How does a binder grip a surface that mixes nonpolar patches with acidic side chains? The site on this target, a Rid family hydrolase from Actinomycetes, offers alanine, cysteine and leucine along its helices, with glutamates and aspartates among them and in nearby loops. A binder has to cover the nonpolar parts while leaving the charges either water or a partner. Here the binder is a nanobody of 120 residues. All structures and outcomes below come from computed predictions, not from measurement.

Target sequence: MTIILETTSVDESGRLVHAEDAAAQLCLAFERLEAALAARGLEASSIVRLRVRARAPADAADLADLVAEWLDGAPVPVDLIDVAHLALPGTLVELSAQVIPTSPDPKDRP

Starting nanobody: QVQLQESGGGLVQPGGSLRLSCTASESISNFYQVGWYRQISGKERELVARILGKFGIADYSDSVKGRFTITRDNTKNTVYLQMNSLKRGDTAVYYCNAERYSDGEDEDIWGQGTQVTVSS

Co-folded model of the target and the binder:
Amino acid sequence: MTIILETTSVDESGRLVHAEDAAAQLCLAFERLEAALAARGLEASSIVRLRVRARAPADAADLADLVAEWLDGAPVPVDLIDVAHLALPGTLVELSAQVIPTSPDPKDRP
Amino acid sequence: QVQLQESGGGLVQPGGSLRLSCTASESISNFYQVGWYRQISGKERELVARILGKFGIADYSDSVKGRFTITRDNTKNTVYLQMNSLKRGDTAVYYCNAERYSDGEDEDIWGQGTQVTVSS
């Protein structure tokens, strides 16, 4: 079963953190992704694809080094995509992770 | 509360060097951003240099690239800013900053600042 986790630098009250700072927005989005994984008992190793969407004035290609450092050599496919719009006002970056949990399948009883 | 204590500021002649230190009251390994901002008199606070991510990518403003070097020592909970080839335009109050995400909240922490004066 595949789960999609999407994070930004917008907090639960709808407040944008790090306005005008795409790199900091991405770093916070990674922190929030890690928290979302931990809440499900999962780790970053459960991620099978990572997608970073950026809108002007941010450029997704400029974020590649930060993504690579976060992955620390993990062989996860990464899509770096420039988009015209993001759903939340003021956001420059949206992080999306495709996750496959490693929990036992009920049909595959060990 | 995490506290940040800056040190190393002072008076120096153009072309000189200073090293700023910022020591945190807790581990800095959990912070996704640590670094230095400065406020030049009459201007808004601006980024000088920072380390992004837990594994550390240095990011510098254009005005300091090649002259300043930021480093982090997690065993001492300290961030350093080595400032070489100082210019009069570097005169400012330098603030240490750290950002951490914990328990659903983003923590934005600032030191009280240290004065750097470049004067002949």
């Amino acid at each position: 079963m595949t789960i999609i986790l999407e994070t930004t630098s917008v907090d639960e009250s709808g407040r944008l953190v790090h306005a005008e700072d795409a790199a900091a927005q991405l770093c916070l989005a990674f922190e929030r992704l890690e928290a979302a994984l931990a809440a499900r008992g999962l780790e970053a190793s459960s991620i099978v694809r990572l997608r970073v969407r950026a809108r002007a004035p941010a450029d997704a290609a400029d974020l590649a080094d930060l993504v690579a450092e976060w992955l620390d050599g993990a062989p996860v496919p990464v899509d770096l995509i420039d988009v015209a719009h993001l759903a939340l006002p003021g956001t420059l970056v949206e992080l999306s992770a495709q996750v496959i949990p490693t929990s036992p399948d009920p049909k595959d009883r060990p | 509360q995490v506290q940040l204590q800056e040190s190393g500021g002072g008076l120096v002649q153009p072309g000189g060097s200073l090293r700023l230190s910022c020591t945190a009251s807790e581990s800095i390994s959990n912070f996704y951003q640590v670094g230095w901002y400065r406020q030049i008199s009459g201007k808004e606070r601006e980024l000088v240099a920072r380390i992004l991510g837990k594994f550390g990518i240095a990011d510098y403003s254009d005005s300091v690239k090649g002259r300043f070097t930021i480093t982090r020592d997690n065993t001492k909970n300290t961030v350093y800013l080595q400032m070489n080839s100082l210019k009069r335009g570097d005169t400012a109050v330098y603030y240490c900053n750290a950002e951490r995400y914990s328990d659903g909240e983003d923590e934005d922490i600032w030191g009280q600042g240290t004065q750097v004066t470049v004067s002949s």

Numbering runs sequentially along each chain, not by an antibody scheme. In the starting model, the binder's Y32 in CDR1 hydrogen bonds to target H18. In CDR2, binder R50 forms a salt bridge with target D21, binder K54 pairs with target E31 and E34, and binder L52, F55 and I57 supply nonpolar surface. In CDR3, binder E99 rests against target H18, and binder Y101 lies along a target helix. Each trial makes one or more swaps in the reference, meaning the best design so far, which at first is this starting nanobody.

Q: In trial 1, what is the expected effect on binding of F to Y at position 55?

A: Essentially none is expected. Binder F55 leans on target D72, in a loop. Tyrosine keeps that contact and also meets target E69, with a backbone hydrogen bond, while binder D106 settles against target V17. These extra contacts bring no clear advantage, so the reference stays.

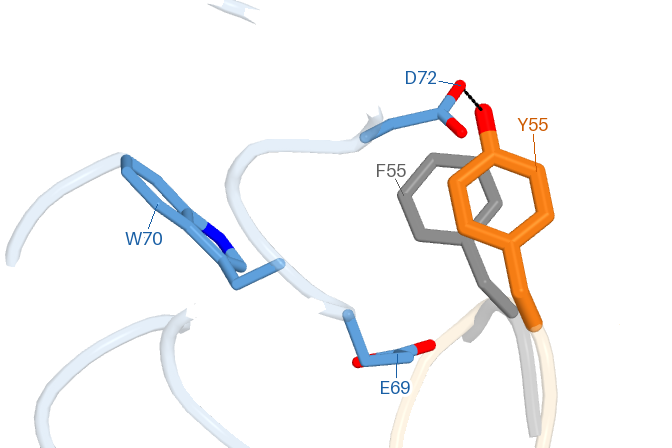
F to Y at position 55 near target E69, W70 and D72, with the old side chain gray, the new one orange and target residues blue. Each close-up shows one of several predicted models, with close polar atoms joined by dashes; the text goes by what most predictions agree on, which may be fewer bonds.

Q: Is the interaction likely to be reinforced by trial 2, with Y to F at position 32, L to F at position 52 and I to L at position 57?

A: No, it is predicted to be undermined, and the pose shifts. Without its hydroxyl, binder residue 32 loses the hydrogen bond to target H18 and trades target C27 and E31 for A24. Binder F52 adds target A23 and A24, while binder L57 leaves target D65 and reaches F30 and W70. Binder Y101 also comes away from target E31 and R32. The lost hydrogen bond may matter, but no single swap can be blamed, and none is kept.

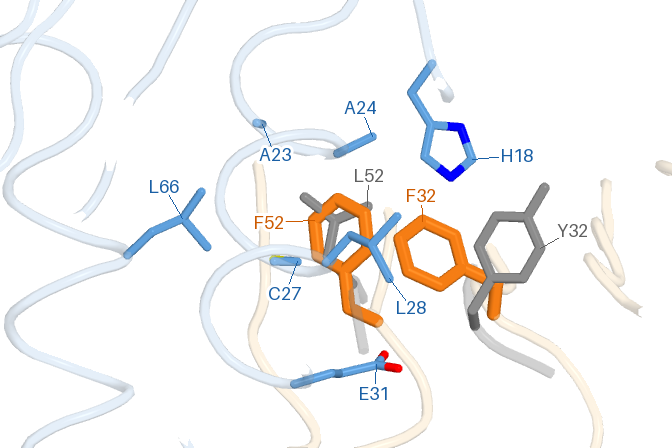
Y to F at position 32 and L to F at position 52 near target H18, A24, C27 and L66, with the old binder overlaid on the new pose.

Q: Should I prioritize trial 3, G to P at position 53, when choosing binders to make?

A: No, predicted binding falls sharply. Binder G53 in CDR2 only grazes target C27, yet with proline the nanobody cannot be placed reliably. Glycine allows backbone angles that proline's ring forbids, so the swap may distort the loop that carries the neighbouring contact residues.

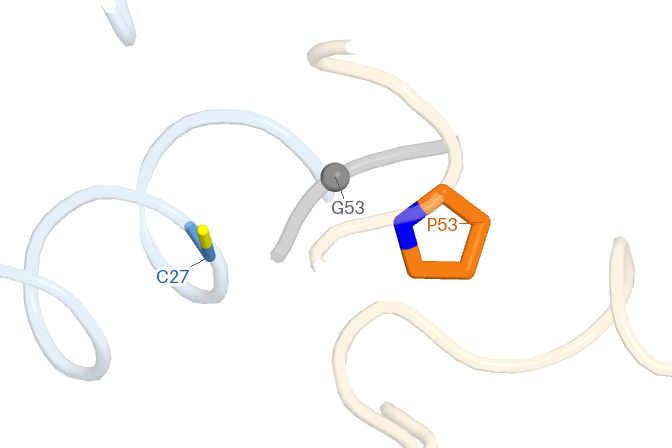
G to P at position 53 beside target C27, with the variant overlaid on the reference pose.

Q: A quick question on trial 4: does Y to T at position 32 make the nanobody bind better?

A: No, it is predicted to bind far worse. Besides its hydrogen bond, binder Y32 spreads across target H18, C27, L28 and E31. The threonine variant has no dependable pose. Threonine also carries a hydroxyl, but it is probably too short to reach the histidine or cover the helix.

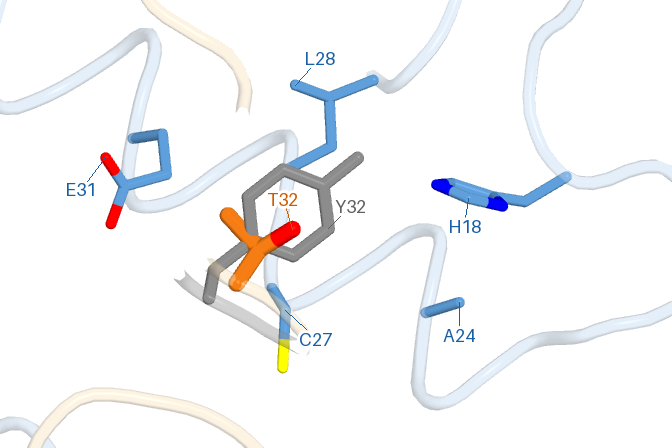
Y to T at position 32, overlaid on the reference pose near target H18, C27, L28 and E31.

Q: Trial 5 introduces Y to N at position 32, R to F at position 50 and F to I at position 55. Is binding predicted to drop?

A: Yes, it is predicted to drop steeply, and no trustworthy complex emerges. The binder gives up the ring beside target H18, the charge facing target D21 and the ring against target D72. With all of these removed together, their shares of the loss cannot be separated.

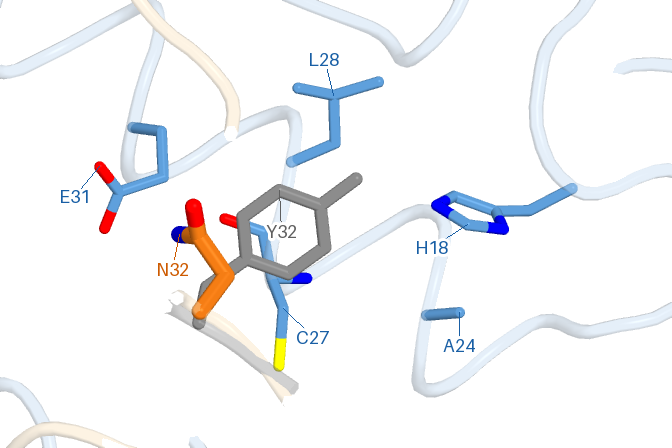
Y to N at position 32, overlaid on the reference pose near target H18, C27, L28 and E31.

Q: A quick check on trial 6, with R to F at position 50, F to N at position 55 and D to N at position 106: gain, loss, or wash?

A: A large predicted loss, with the binding geometry left uncertain. Binder D106 in CDR3 only brushes target V17, H18 and L28, whereas binder R50 and F55 have definite contacts with target D21 and D72, respectively. Phenylalanine cannot form a salt bridge, which makes position 50 a suspect both here and in trial 5, though neither trial isolates it.

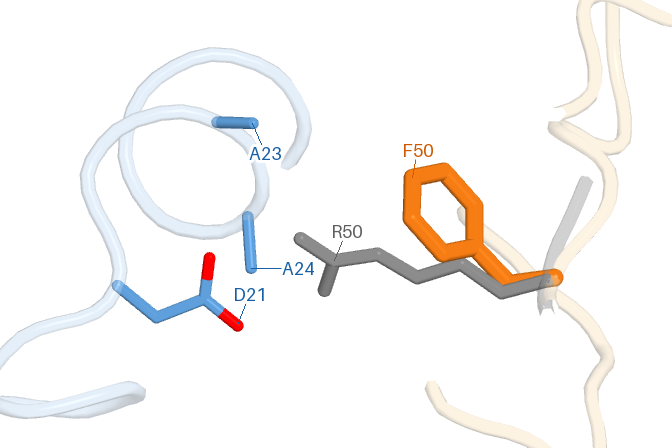
R to F at position 50, overlaid on the reference pose near target D21, A23 and A24.

Q: In trial 7, what effect is expected from Y to F at position 32, K to N at position 54 and Y to M at position 101?

A: Binding is expected to diminish greatly, and the variant has no reliable placement. The swaps remove the hydroxyl that serves target H18, the charge between target E31 and E34, and the ring covering target L28, E31 and R32. Any of these losses could contribute.

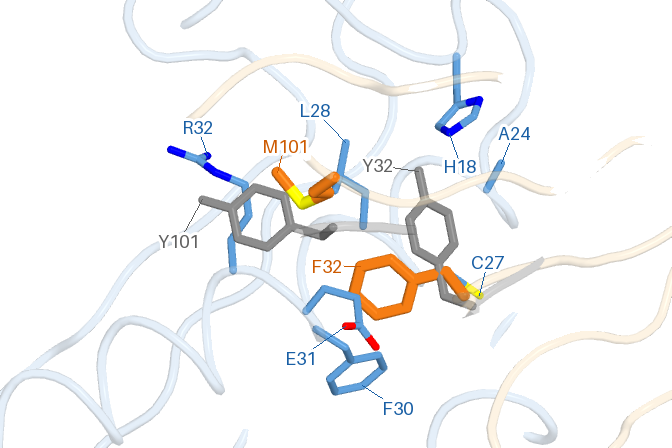
Y to F at position 32 and Y to M at position 101, overlaid on the reference pose near target H18, L28, E31 and R32.

Q: Is the interaction likely to be reinforced by trial 8, with G to P at position 53, I to D at position 57 and Y to L at position 101?

A: No, it is predicted to be severely undermined, with no convincing pose. Binder I57 sits against target D65, L66 and E69, where aspartate would plausibly be repelled, and leucine at binder position 101 lacks tyrosine's flat face. Since the proline alone is very damaging in trial 3, however, this result says little about its companions.

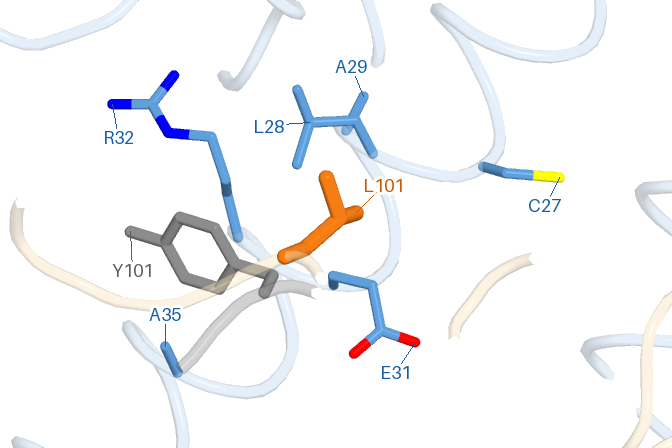
Y to L at position 101, overlaid on the reference pose near target L28, E31, R32 and A35.

Q: Should I prioritize trial 9, with R to Q at position 50, Y to E at position 101 and D to Y at position 106?

A: No, predicted binding falls a long way, and the new contacts cannot be modelled with confidence. Glutamine offers target D21 no positive charge, and glutamate puts an acid where a ring lay against target E31. Both are plausible liabilities, and they obscure any effect of enlarging the lightly engaged binder residue 106.

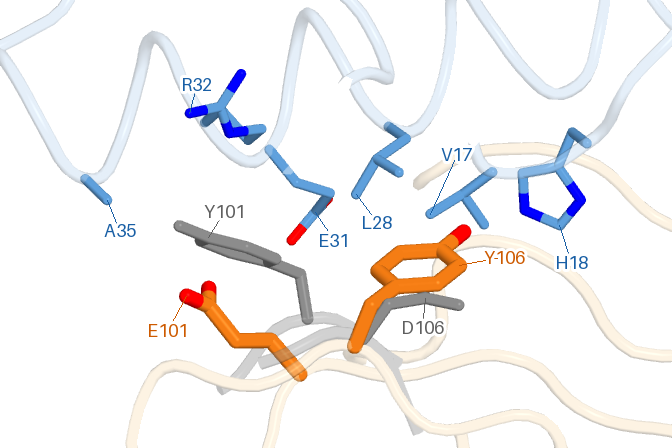
Y to E at position 101 and D to Y at position 106, overlaid on the reference pose near target V17, H18, L28, E31 and R32.

Q: Does trial 10, R to G at position 50, make the nanobody bind better?

A: No, modelled binding is far worse, and no credible pose remains. This swap isolates binder position 50, removing the side chain that pairs with target D21. Losing arginine could therefore account for trials 5, 6 and 9 too, although glycine may also loosen the backbone.

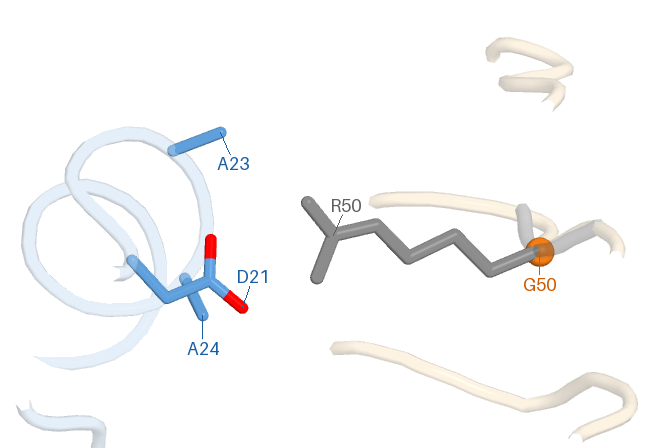
R to G at position 50, overlaid on the reference pose near target D21, A23 and A24.

Q: Trial 11 introduces R to K at position 50. Is binding predicted to drop?

A: Yes, it is predicted to drop heavily, even though lysine keeps the salt bridge to target D21. Elsewhere, binder K54 loses its bridge to target E34, binder F55 leaves target D72 and binder I57 leaves target E69. New contacts from binder L52 and K54 do not compensate. Charge alone seems insufficient here, and arginine's reach and flat, branched tip may help position CDR2. The starting nanobody remains the reference.

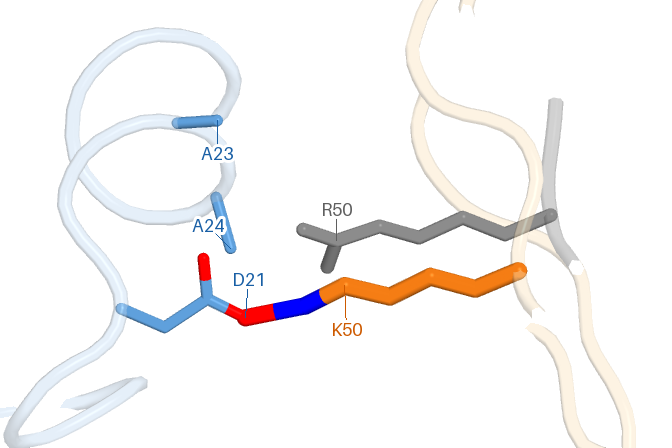
R to K at position 50 near target D21, A23 and A24.

Q: A quick check on trial 12, F to K at position 55: gain, loss, or wash?

A: A predicted gain, and this design becomes the reference. Where phenylalanine simply touches target D72, lysine adds a salt bridge. It also contacts target E69, with a backbone hydrogen bond, and binder D106 meets target V17. Those last changes also occur in trial 1 without benefit, so the charge pairing is the likelier cause. A new hydrogen bond between the backbones of binder G104 and target E12 may help too.

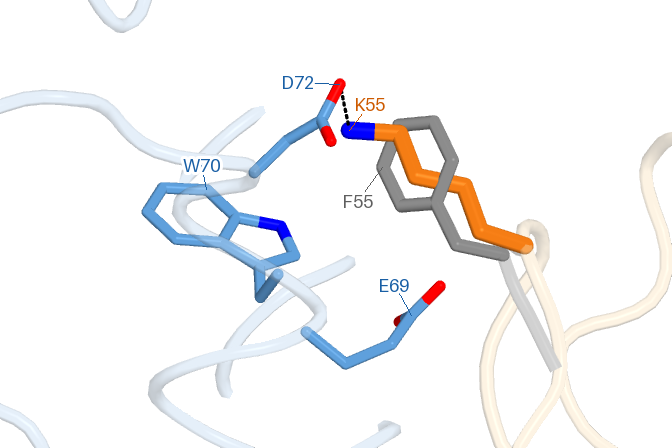
F to K at position 55 near target E69, W70 and D72.

Q: In trial 13, what effect is expected from Q to M at position 33, E to K at position 105 and D to Y at position 106?

A: They are expected to enhance binding, and all three join K55 in the new reference. In CDR1, binder M33 nestles against target A24, which glutamine only skims. In CDR3, binder K105 just reaches target E12, whereas glutamate has no steady partner. Binder D106 touches target V17 and L28, while Y106 covers target D11, V17 and H18 and makes a backbone hydrogen bond to target E12.

Binder Y101 also gains target A35, though binder G104 loses its hydrogen bond and binder Y32 keeps only its hydrogen bond at target H18. Added nonpolar contact and less negative charge near an acidic loop could both help, but no swap earns the credit alone.

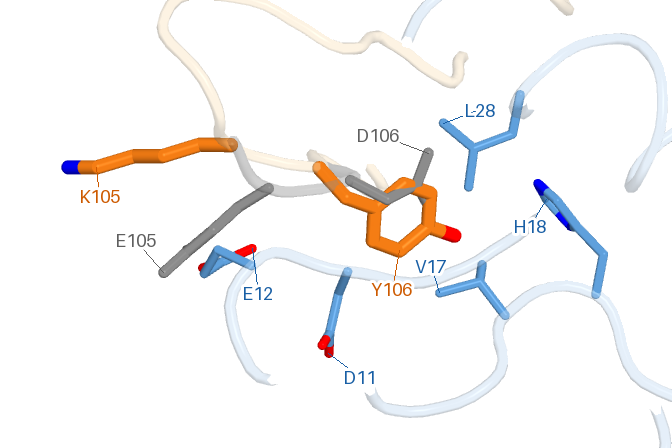
D to Y at position 106 and E to K at position 105 near target D11, E12, V17, H18 and L28.

Q: Is the interaction likely to be reinforced by trial 14, G to R at position 104?

A: No, it is predicted to be left about as it is. Binder G104 in CDR3 now only grazes target E12, and arginine makes just glancing contact with target E12 and A39. No salt bridge forms, which may be why the added charge brings nothing. The reference keeps glycine.

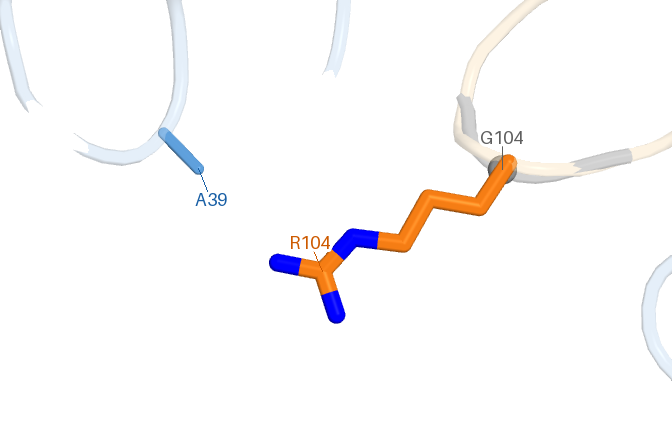
G to R at position 104 near target A39.

Q: Should I prioritize trial 15, Y to F at position 101?

A: There is no particular reason to, as predicted binding hardly changes. Either ring lies across target L28, E31, R32 and A35, although in the variant binder Y106 slips off target H18. The ring at position 101 appears to matter more than its hydroxyl. The reference is unchanged.

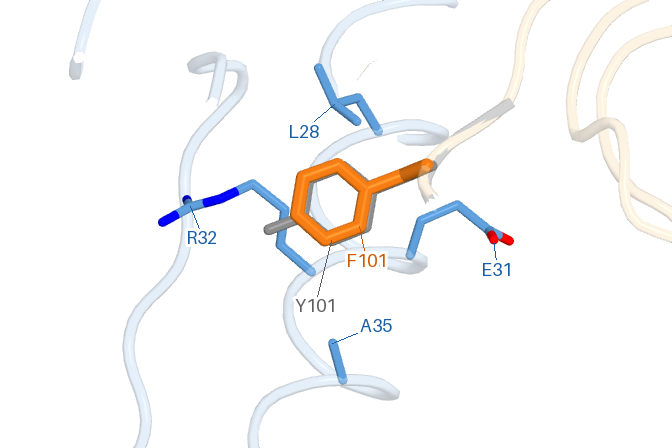
Y to F at position 101 near target L28, E31, R32 and A35.

Q: Does trial 16, L to M at position 52, make the nanobody bind better?

A: No, predicted binding stays about the same. Methionine retains leucine's contacts with target C27 and L66 and adds A23, while binder Y106 exchanges target H18 for L28. This nonpolar patch seems to accept either side chain, and the reference keeps leucine.

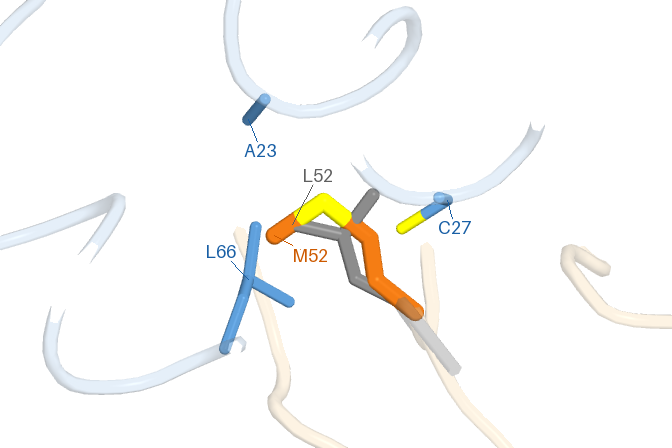
L to M at position 52 near target A23, C27 and L66.

The best design overall comes from trial 13. It carries Q to M at position 33, F to K at position 55, E to K at position 105 and D to Y at position 106. It is predicted to bind better than the start, and its interface is modelled with confidence.

Final nanobody: QVQLQESGGGLVQPGGSLRLSCTASESISNFYMVGWYRQISGKERELVARILGKKGIADYSDSVKGRFTITRDNTKNTVYLQMNSLKRGDTAVYYCNAERYSDGKYEDIWGQGTQVTVSS

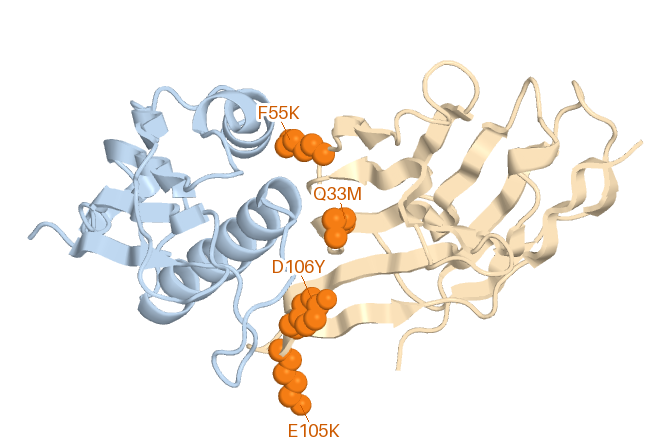
The whole final complex, with the target pale blue, the binder pale orange and the side chains that differ from the start as orange spheres.

For this target, the predictions favor positive charges that meet specific acids: binder R50 for target D21, binder K54 for target E31 and E34, and binder K55 for target D72. Single swaps support arginine at 50 and lysine at 55, while the case for K54 rests mainly on its contacts.

They also favor broad coverage of the helices, with tyrosine at binder position 32, tyrosine or phenylalanine at 101, and leucine or methionine at 52. Binder I57 and E99 keep their contacts but are never tested alone. Binder M33, K105 and Y106 are favored as a group, with Y106 covering the target's loop residues.

The predictions argue against replacing binder R50, even with lysine, against shrinking binder Y32 to a small polar residue, and against proline in place of binder G53. An extra contact or charge is not enough by itself, so look for a positive side chain that can actually reach an acid while the existing anchors stay in place.